# Fitting a nanobody to a DUF309 protein

This site on the DUF309 domain-containing protein from a Poribacteria bacterium mixes greasy side chains with charged ones, mostly on loops. A binder has to cover the hydrophobic parts without stranding polar groups away from water or a partner.

Target sequence: MVVSGVDNKNGAITQPVPFDPEIRRYFPNRDFPSYRYVPRLTPHPVKDPDGHSYRTTSEDIVSSVYNASDWSENADYLYGVDLFNFAYWWEAHEAWEGDWASATGTQKLFLQGMIQISASLIKWNVKQFRGMRSLSTSGREKLQKVSIESESFMGIDISQFTKRLDSFFSLPHEDNVTISDVLDISAEPLIFLL

Starting nanobody: QLQLVESGGGLVQAGGSLRLSCTASGSTTLMGWFRQGPGKEREFVAVILTINDLTYYVDSVKGRFTISRDNAKNTLYLQMNSLKSEDTAVYYCAALQNRRGQPYLYWGKGTRVTVSS

Predicted starting complex, target first:
Amino acid sequence: MVVSGVDNKNGAITQPVPFDPEIRRYFPNRDFPSYRYVPRLTPHPVKDPDGHSYRTTSEDIVSSVYNASDWSENADYLYGVDLFNFAYWWEAHEAWEGDWASATGTQKLFLQGMIQISASLIKWNVKQFRGMRSLSTSGREKLQKVSIESESFMGIDISQFTKRLDSFFSLPHEDNVTISDVLDISAEPLIFLL
Amino acid sequence: QLQLVESGGGLVQAGGSLRLSCTASGSTTLMGWFRQGPGKEREFVAVILTINDLTYYVDSVKGRFTISRDNAKNTLYLQMNSLKSEDTAVYYCAALQNRRGQPYLYWGKGTRVTVSS
């Protein structure tokens, strides 16, 4: 399927910059990778010899139980939030995958939703809007299910966060944009922890 | 407070071209052009996301108008080609700036474009 509205010039795809470069970090002790992975633009972080995580030992999935209530002490979770907010969307996806793999119940649903949102932003950045809509719809649906059981989860006001996601992902990327739509895009997909 | 200064408006014959400029006094996450024709509501024309240079256009200008920016000068451009009388309007620069997770929307004072037959 052809991605509508995308310029045929592949060289127009760029590494993104953060929506808010002054946003607070939640785990500032861990440095960011040297670049943001963008498919077809940058080296694959793990598979390419020039990748920022090439031969960084396969991080063993630590078989540790992280309660959702202990999120503020979960370094991989907090680092993933920082990565997400600073437009390292593939890396955020990767940072949460270990916790997701060992999680159960509502926590697994939440992390799967967050991972899908991060993946959708990768698709958005490379102008693959069908993939973006599919992943964002699936991710937002999971977060909505989490919100039925809890107003906040793992430090996130789910209702507020999903409103930001709804505003951002509902913008018609190929259609007319009204002045109201410009105001809605101002609710960028950023995570604020309690 | 972010300042936006437009320039480049004027009188031009149908079929002609103009280039509008808008200089921002600081960084932005989104910049764009809106216009208000005589007796009409303000309408969206084009926007560019400064984070990854994605652009969006209203259908009536696609293929004729090109939005672009120069990061080094904090300047937004709108190249308007094949101008029509219905393009006559006051054109407004708009910009979005995020500060500590709070978005602020700013408008320029506008620049007038008149397309004569």

All structures and binding outcomes here are computed predictions, with no experiment behind them. Numbering is sequential along each chain, not by an antibody scheme. Residues are the binder's unless marked as the target's, and each variant is built on the running best.

## 1. Y56H and L96F

Y56 hydrogen-bonds to and rests against target H173, while L96 touches target S186. This form is predicted to grip less tightly than the start, which stays the running best. No reliable pose emerges to show which swap is responsible.

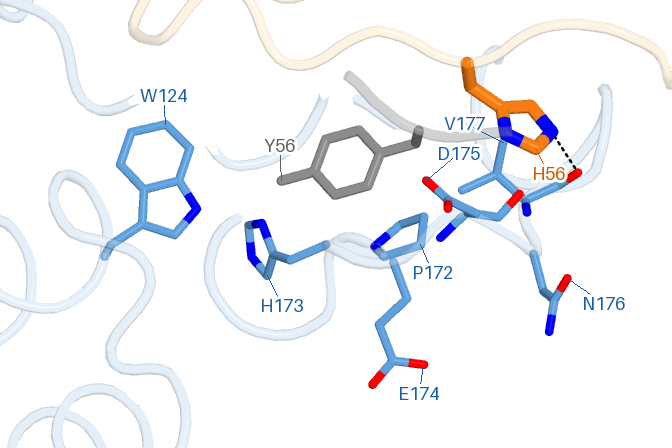
Y56H near target W124, P172 and H173, with the old side chain gray, the new one orange and target residues blue. Each close-up shows one of several predicted models, with close polar atoms joined by dashes; the discussion ignores those that don't recur across predictions.

## 2. L54Y

L54 lies against target W124 and K127. In this variant, predicted recognition is poorer. The binder's placement is uncertain, but a tyrosine ring may be too bulky here.

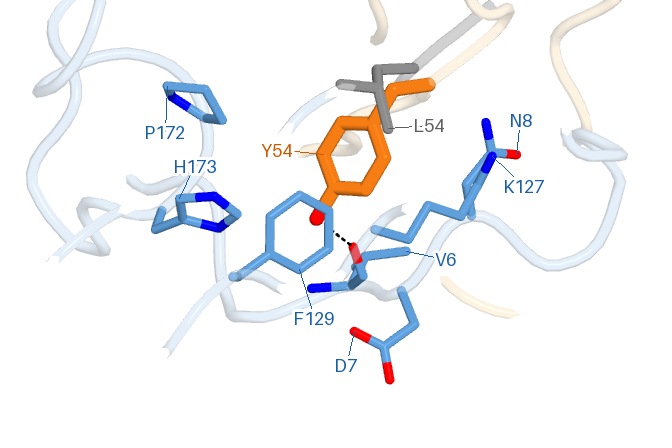
L54Y near target K127 and F129.

## 3. L54I, A94R and P103S

L54 contacts target W124 and K127, A94 has no consistent partner, and P103 meets target S186. Together the swaps improve predicted binding, and all are carried forward.

I54 keeps target W124, R94 grazes target L183, and S103 brushes target S186 and E188. The binder also shifts: Y56 reaches target P172 and R100 forms a salt bridge with target E22, while T29, F34 and F44 lose contacts. The benefit may come from this repositioning.

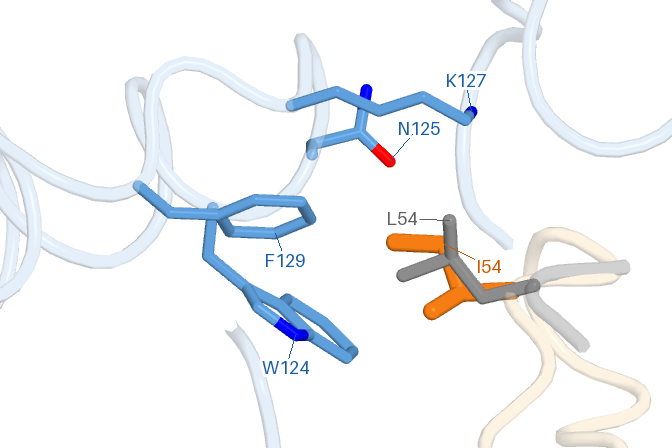
L54I beside target W124 and K127.

## 4. T50M and Y56Q

T50 only skims target V17, whereas Y56 hydrogen-bonds to target W124 and H173 and lies against target P172 and H173. This form is expected to grip far less tightly, and it finds no convincing pose. Losing the well-connected tyrosine is the likelier cause, though the pair cannot establish that.

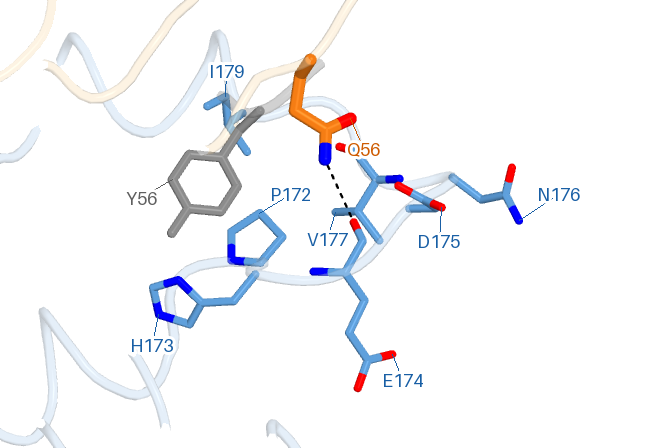
Y56Q near target P172 and H173.

## 5. N52S and Y56G

N52 rests on target W124 and hydrogen-bonds to target N125, and Y56 spans target W124, P172 and H173. Modelled recognition is much poorer, with no dependable placement. Both swaps shorten side chains, plausibly removing support around the target tryptophan.

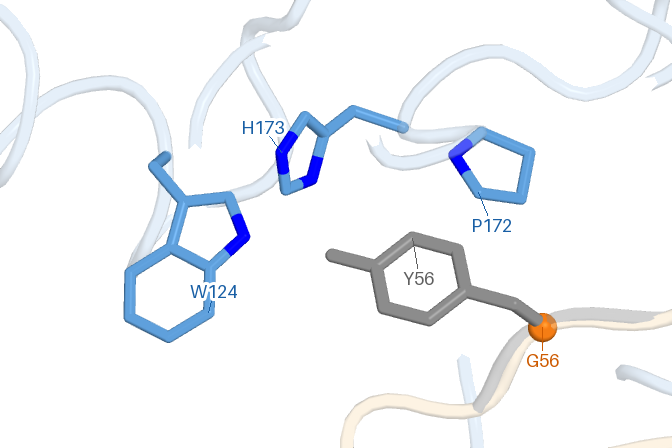
Y56G overlaid on the earlier pose, with target W124, P172 and H173.

## 6. T29S, I51S and N98T

T29 touches target F19. I51 pairs backbones with target V17 and nestles among target V17, F19 and W124. N98 hydrogen-bonds to the backbone of target F19 and contacts target D20.

These swaps greatly weaken predicted binding and leave the pose unresolved. Serine probably cannot replace isoleucine in that greasy cluster, but any of the three could contribute.

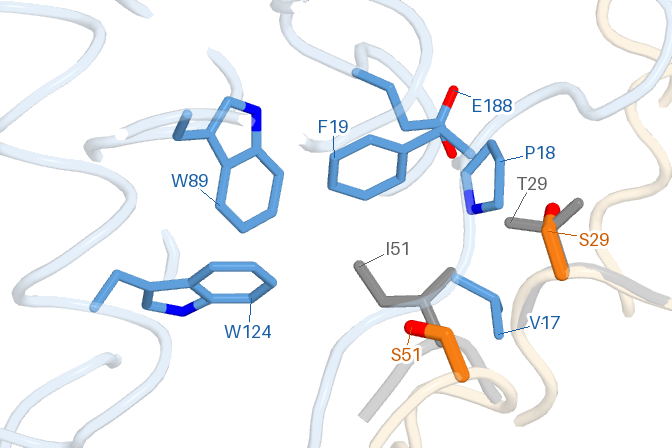
I51S and T29S overlaid on the earlier pose, with target V17, F19 and W124.

## 7. L105Q

In the running best, L105 sits against target S186. The L105Q form is predicted to grip more tightly, so the swap is kept. Q105 now contacts target I185. Glutamine may suit a partly wet edge better than leucine, though the contacts alone don't explain the gain.

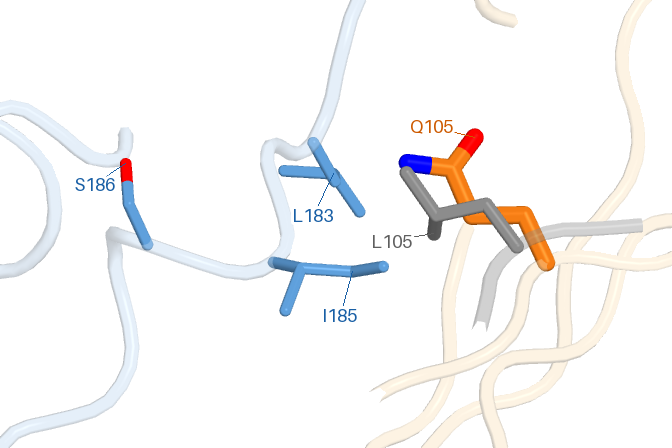
L105Q beside target I185 and S186.

## 8. T29K and N52T

T29 leans on target F19 and hydrogen-bonds to its backbone. N52 touches target P16 and W124 and bonds to target N125. Computed recognition is far poorer, and no trustworthy pose results. Lysine may crowd its neighbors, or threonine may lack the reach of asparagine's amide.

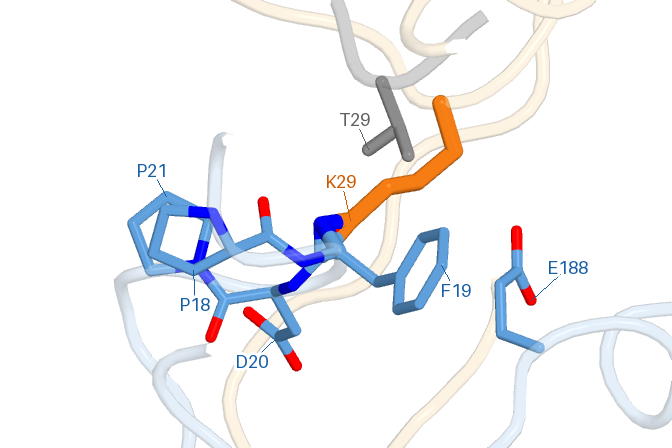
T29K near target F19 and E188.

## 9. Y56Q

Y56 now hydrogen-bonds to target W124 and covers target L171, P172 and H173. On its own, Y56Q sharply weakens predicted binding, leaving no clear docking arrangement. Glutamine can still make hydrogen bonds, so the likely loss is the broad ring with its precisely placed hydroxyl.

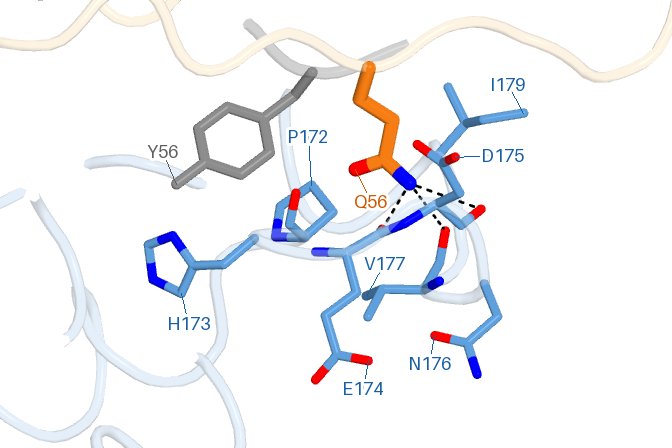
Y56Q beside target P172, H173 and V177.

## 10. V47N, G101W and Q105Y

V47 has no lasting target contact, G101 bonds through its backbone to target D20, and Q105 touches target I185. This form is modelled to grip far less tightly, with no settled pose. Replacing glycine could distort the loop, and asparagine could unsettle the framework, but neither effect is isolated.

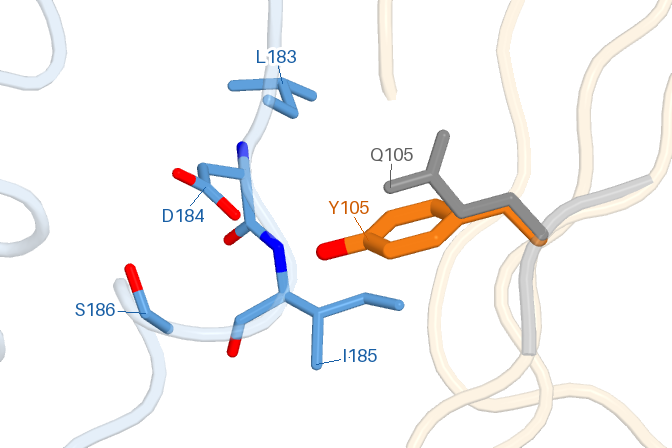
Q105Y overlaid on the earlier pose, with target L183 and I185.

## 11. I54L and N98R

I54 rests on target W124. N98 contacts target F19 and D20, hydrogen-bonding to the former's backbone. In this variant, predicted recognition is much poorer. Without a credible pose, the loss can't be assigned to the altered branching at 54, the longer charged side chain at 98, or their combination.

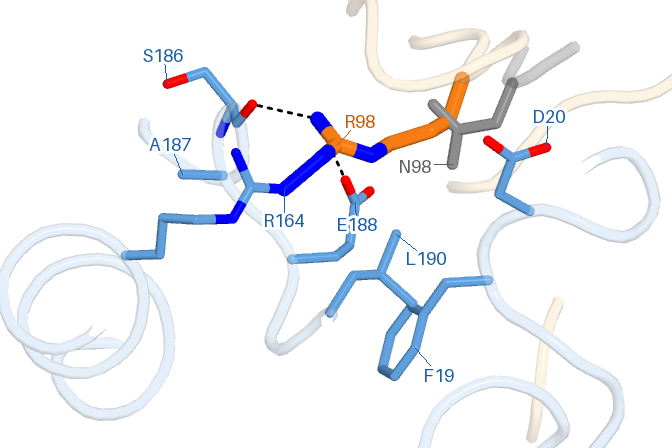
N98R near target D20, R164 and E188.

## 12. R100H and Q105W

R100 makes a salt bridge with target E22 and a backbone hydrogen bond to target D20, while Q105 meets target I185. The pair weakens predicted binding.

H100 still touches and hydrogen-bonds to target E22, W105 adds a bond to the backbone of target I185, and F44 reaches target V182. These additions apparently fail to repay the lost charge pair and backbone bond.

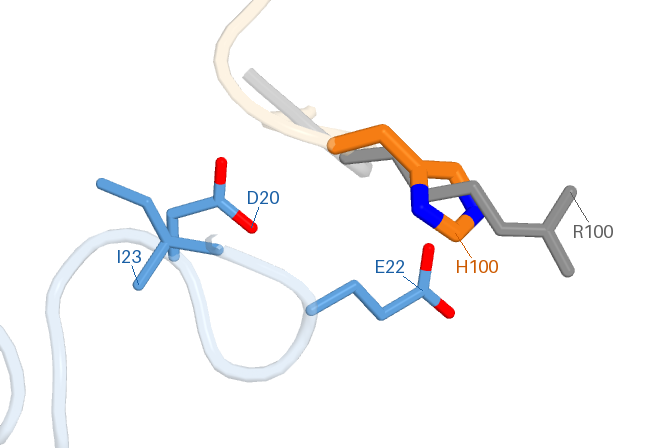
R100H beside target D20 and E22.

## 13. N98Y

N98 still lies against target F19 and D20, with its hydrogen bond to the target backbone. The N98Y form is expected to grip less tightly.

Y98 keeps target D20 and bonds to the backbone at target S186 and E188, and R94 gains a bond to the backbone of target L183. Tyrosine gives up target F19, however, and its neutral contacts may not compensate.

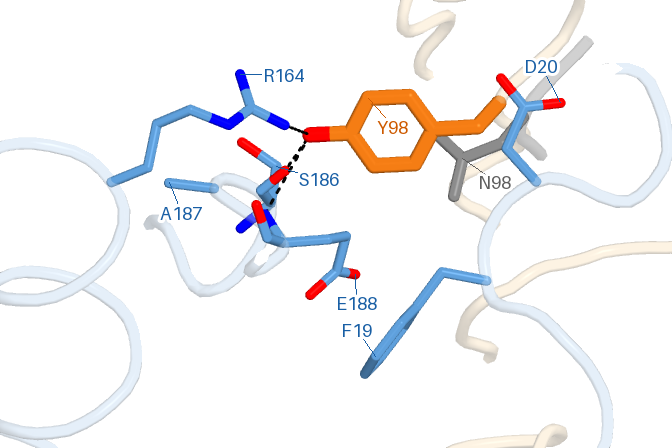
N98Y among target F19, D20, S186 and E188.

## 14. L49W and N98R

L49 touches only target W124, and N98 holds target F19 and D20. Predicted recognition is far better, making this variant the running best.

W49 spreads across target F19, W124, F168, L171 and E188. R98 contacts target D20 and L190 and forms a salt bridge with target E188, despite the nearby positive charge of target R164. T29 moves its hydrogen bond from target F19 to target E188.

The indole probably fills hydrophobic space that leucine left open. Since N98R fares badly alongside I54L, its value seems to depend on context, and neither swap here is tested alone.

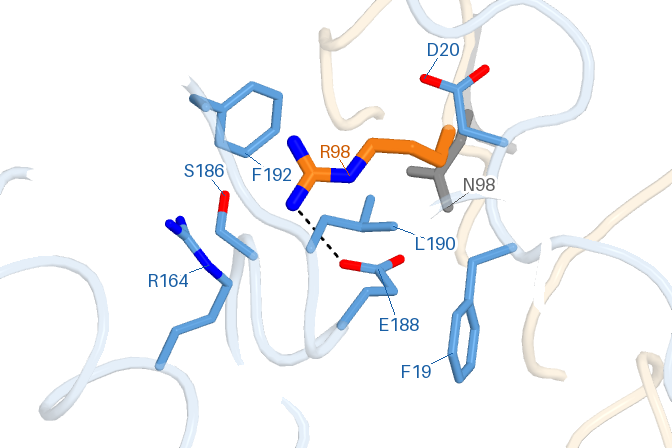
N98R among target D20, R164, E188 and L190.

## 15. I51F and S103R

I51 sits among target V17, F19 and W124, pairing backbones with the valine. S103 lightly brushes target I185, S186 and E188. These swaps weaken modelled binding.

F51 keeps those hydrophobic neighbors and adds target P16, but its backbone bond moves to target T14. R103 touches target S186 and bonds to the backbone of target L183, while T29 loses target E188. The larger ring may pry the paired backbones apart, though R103 could share the blame.

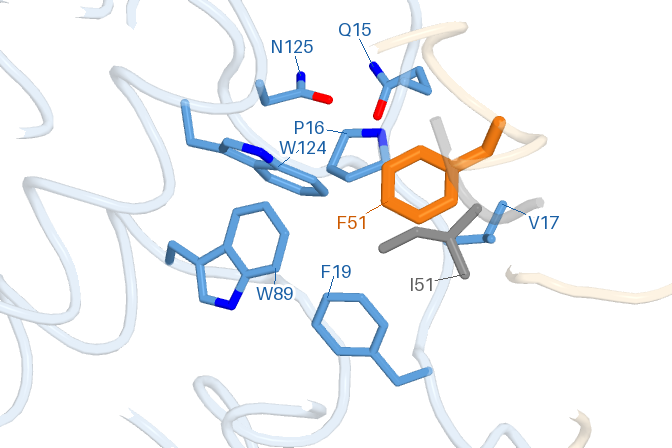
I51F among target P16, V17, F19 and W124.

## 16. W49L and Y56M

W49 occupies the patch around target F19, W124, F168 and L171, and Y56 links target W124 to the target's L171–H173 stretch. This form is predicted to grip far less tightly and cannot be placed reliably. Both replacements are hydrophobic, which suggests that greasiness without the rings' size and shape is insufficient.

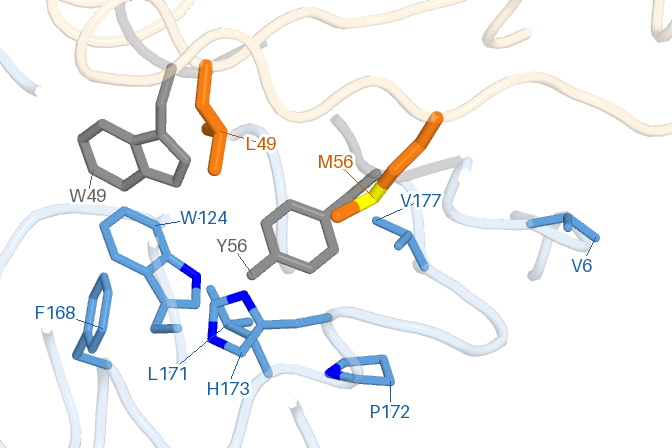
Y56M and W49L near target W124, F168, L171 and H173.

## 17. R98Y and R99Y

R98 pairs with target E188 and touches target D20 and L190, while R99 just grazes target D20 and E22. In this variant, computed recognition is poorer.

Y98 hydrogen-bonds to target S186 and E188, and Y99 rests on target E22. The salt bridges from both 98 and 100 disappear, so neutral rings seem a poor exchange for charge beside these acidic residues.

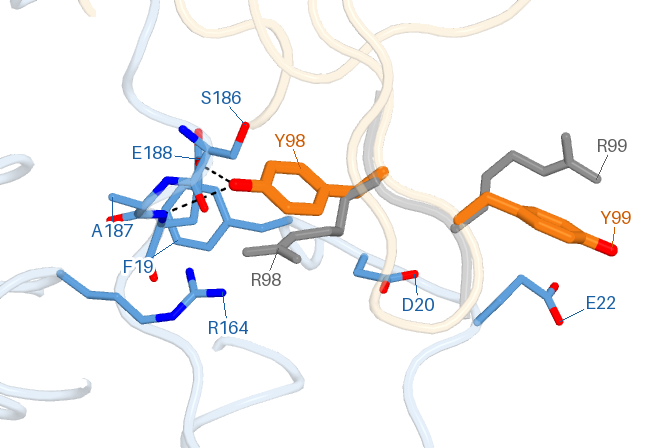
R98Y and R99Y near target D20, E22 and E188.

## What this target wants

The overall best is variant 14, which carries L49W, L54I, A94R, N98R, P103S and L105Q and is predicted to bind far better than the start.

Final sequence: QLQLVESGGGLVQAGGSLRLSCTASGSTTLMGWFRQGPGKEREFVAVIWTINDITYYVDSVKGRFTISRDNAKNTLYLQMNSLKSEDTAVYYCRALQRRRGQSYQYWGKGTRVTVSS

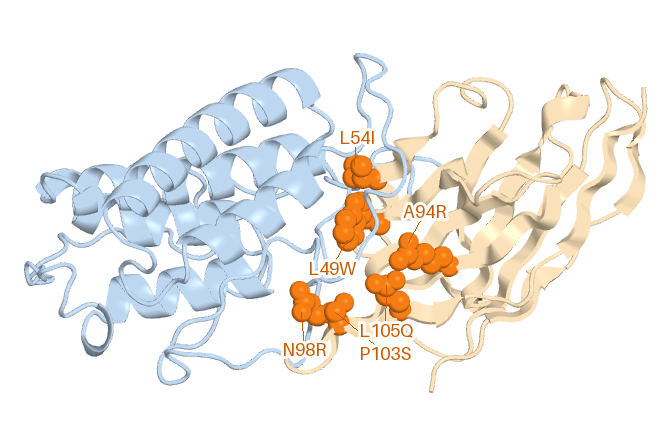
The final complex, with the target pale blue, the binder pale orange and side chains that differ from the start as orange spheres.

The predictions favor a fitted hydrophobic center around target F19 and W124: tryptophan at binder position 49, isoleucines at 51 and 54, and tyrosine at 56, whose importance a lone swap supports. Polar anchors border that center, with N52 bonding to target N125, T29 to target E188, and the I51 backbone to target V17.

At the acidic edge, they favor R100 facing target E22 and, in the company of W49, R98 facing target E188, with G101 bonded to target D20. Glutamine is preferred over leucine at 105.

They disfavor replacing Y56 or putting tyrosine at 54 or 98. Combined swaps also argue, less directly, against shrinking or enlarging I51, shortening N52, and trading salt bridges for extra neutral contacts.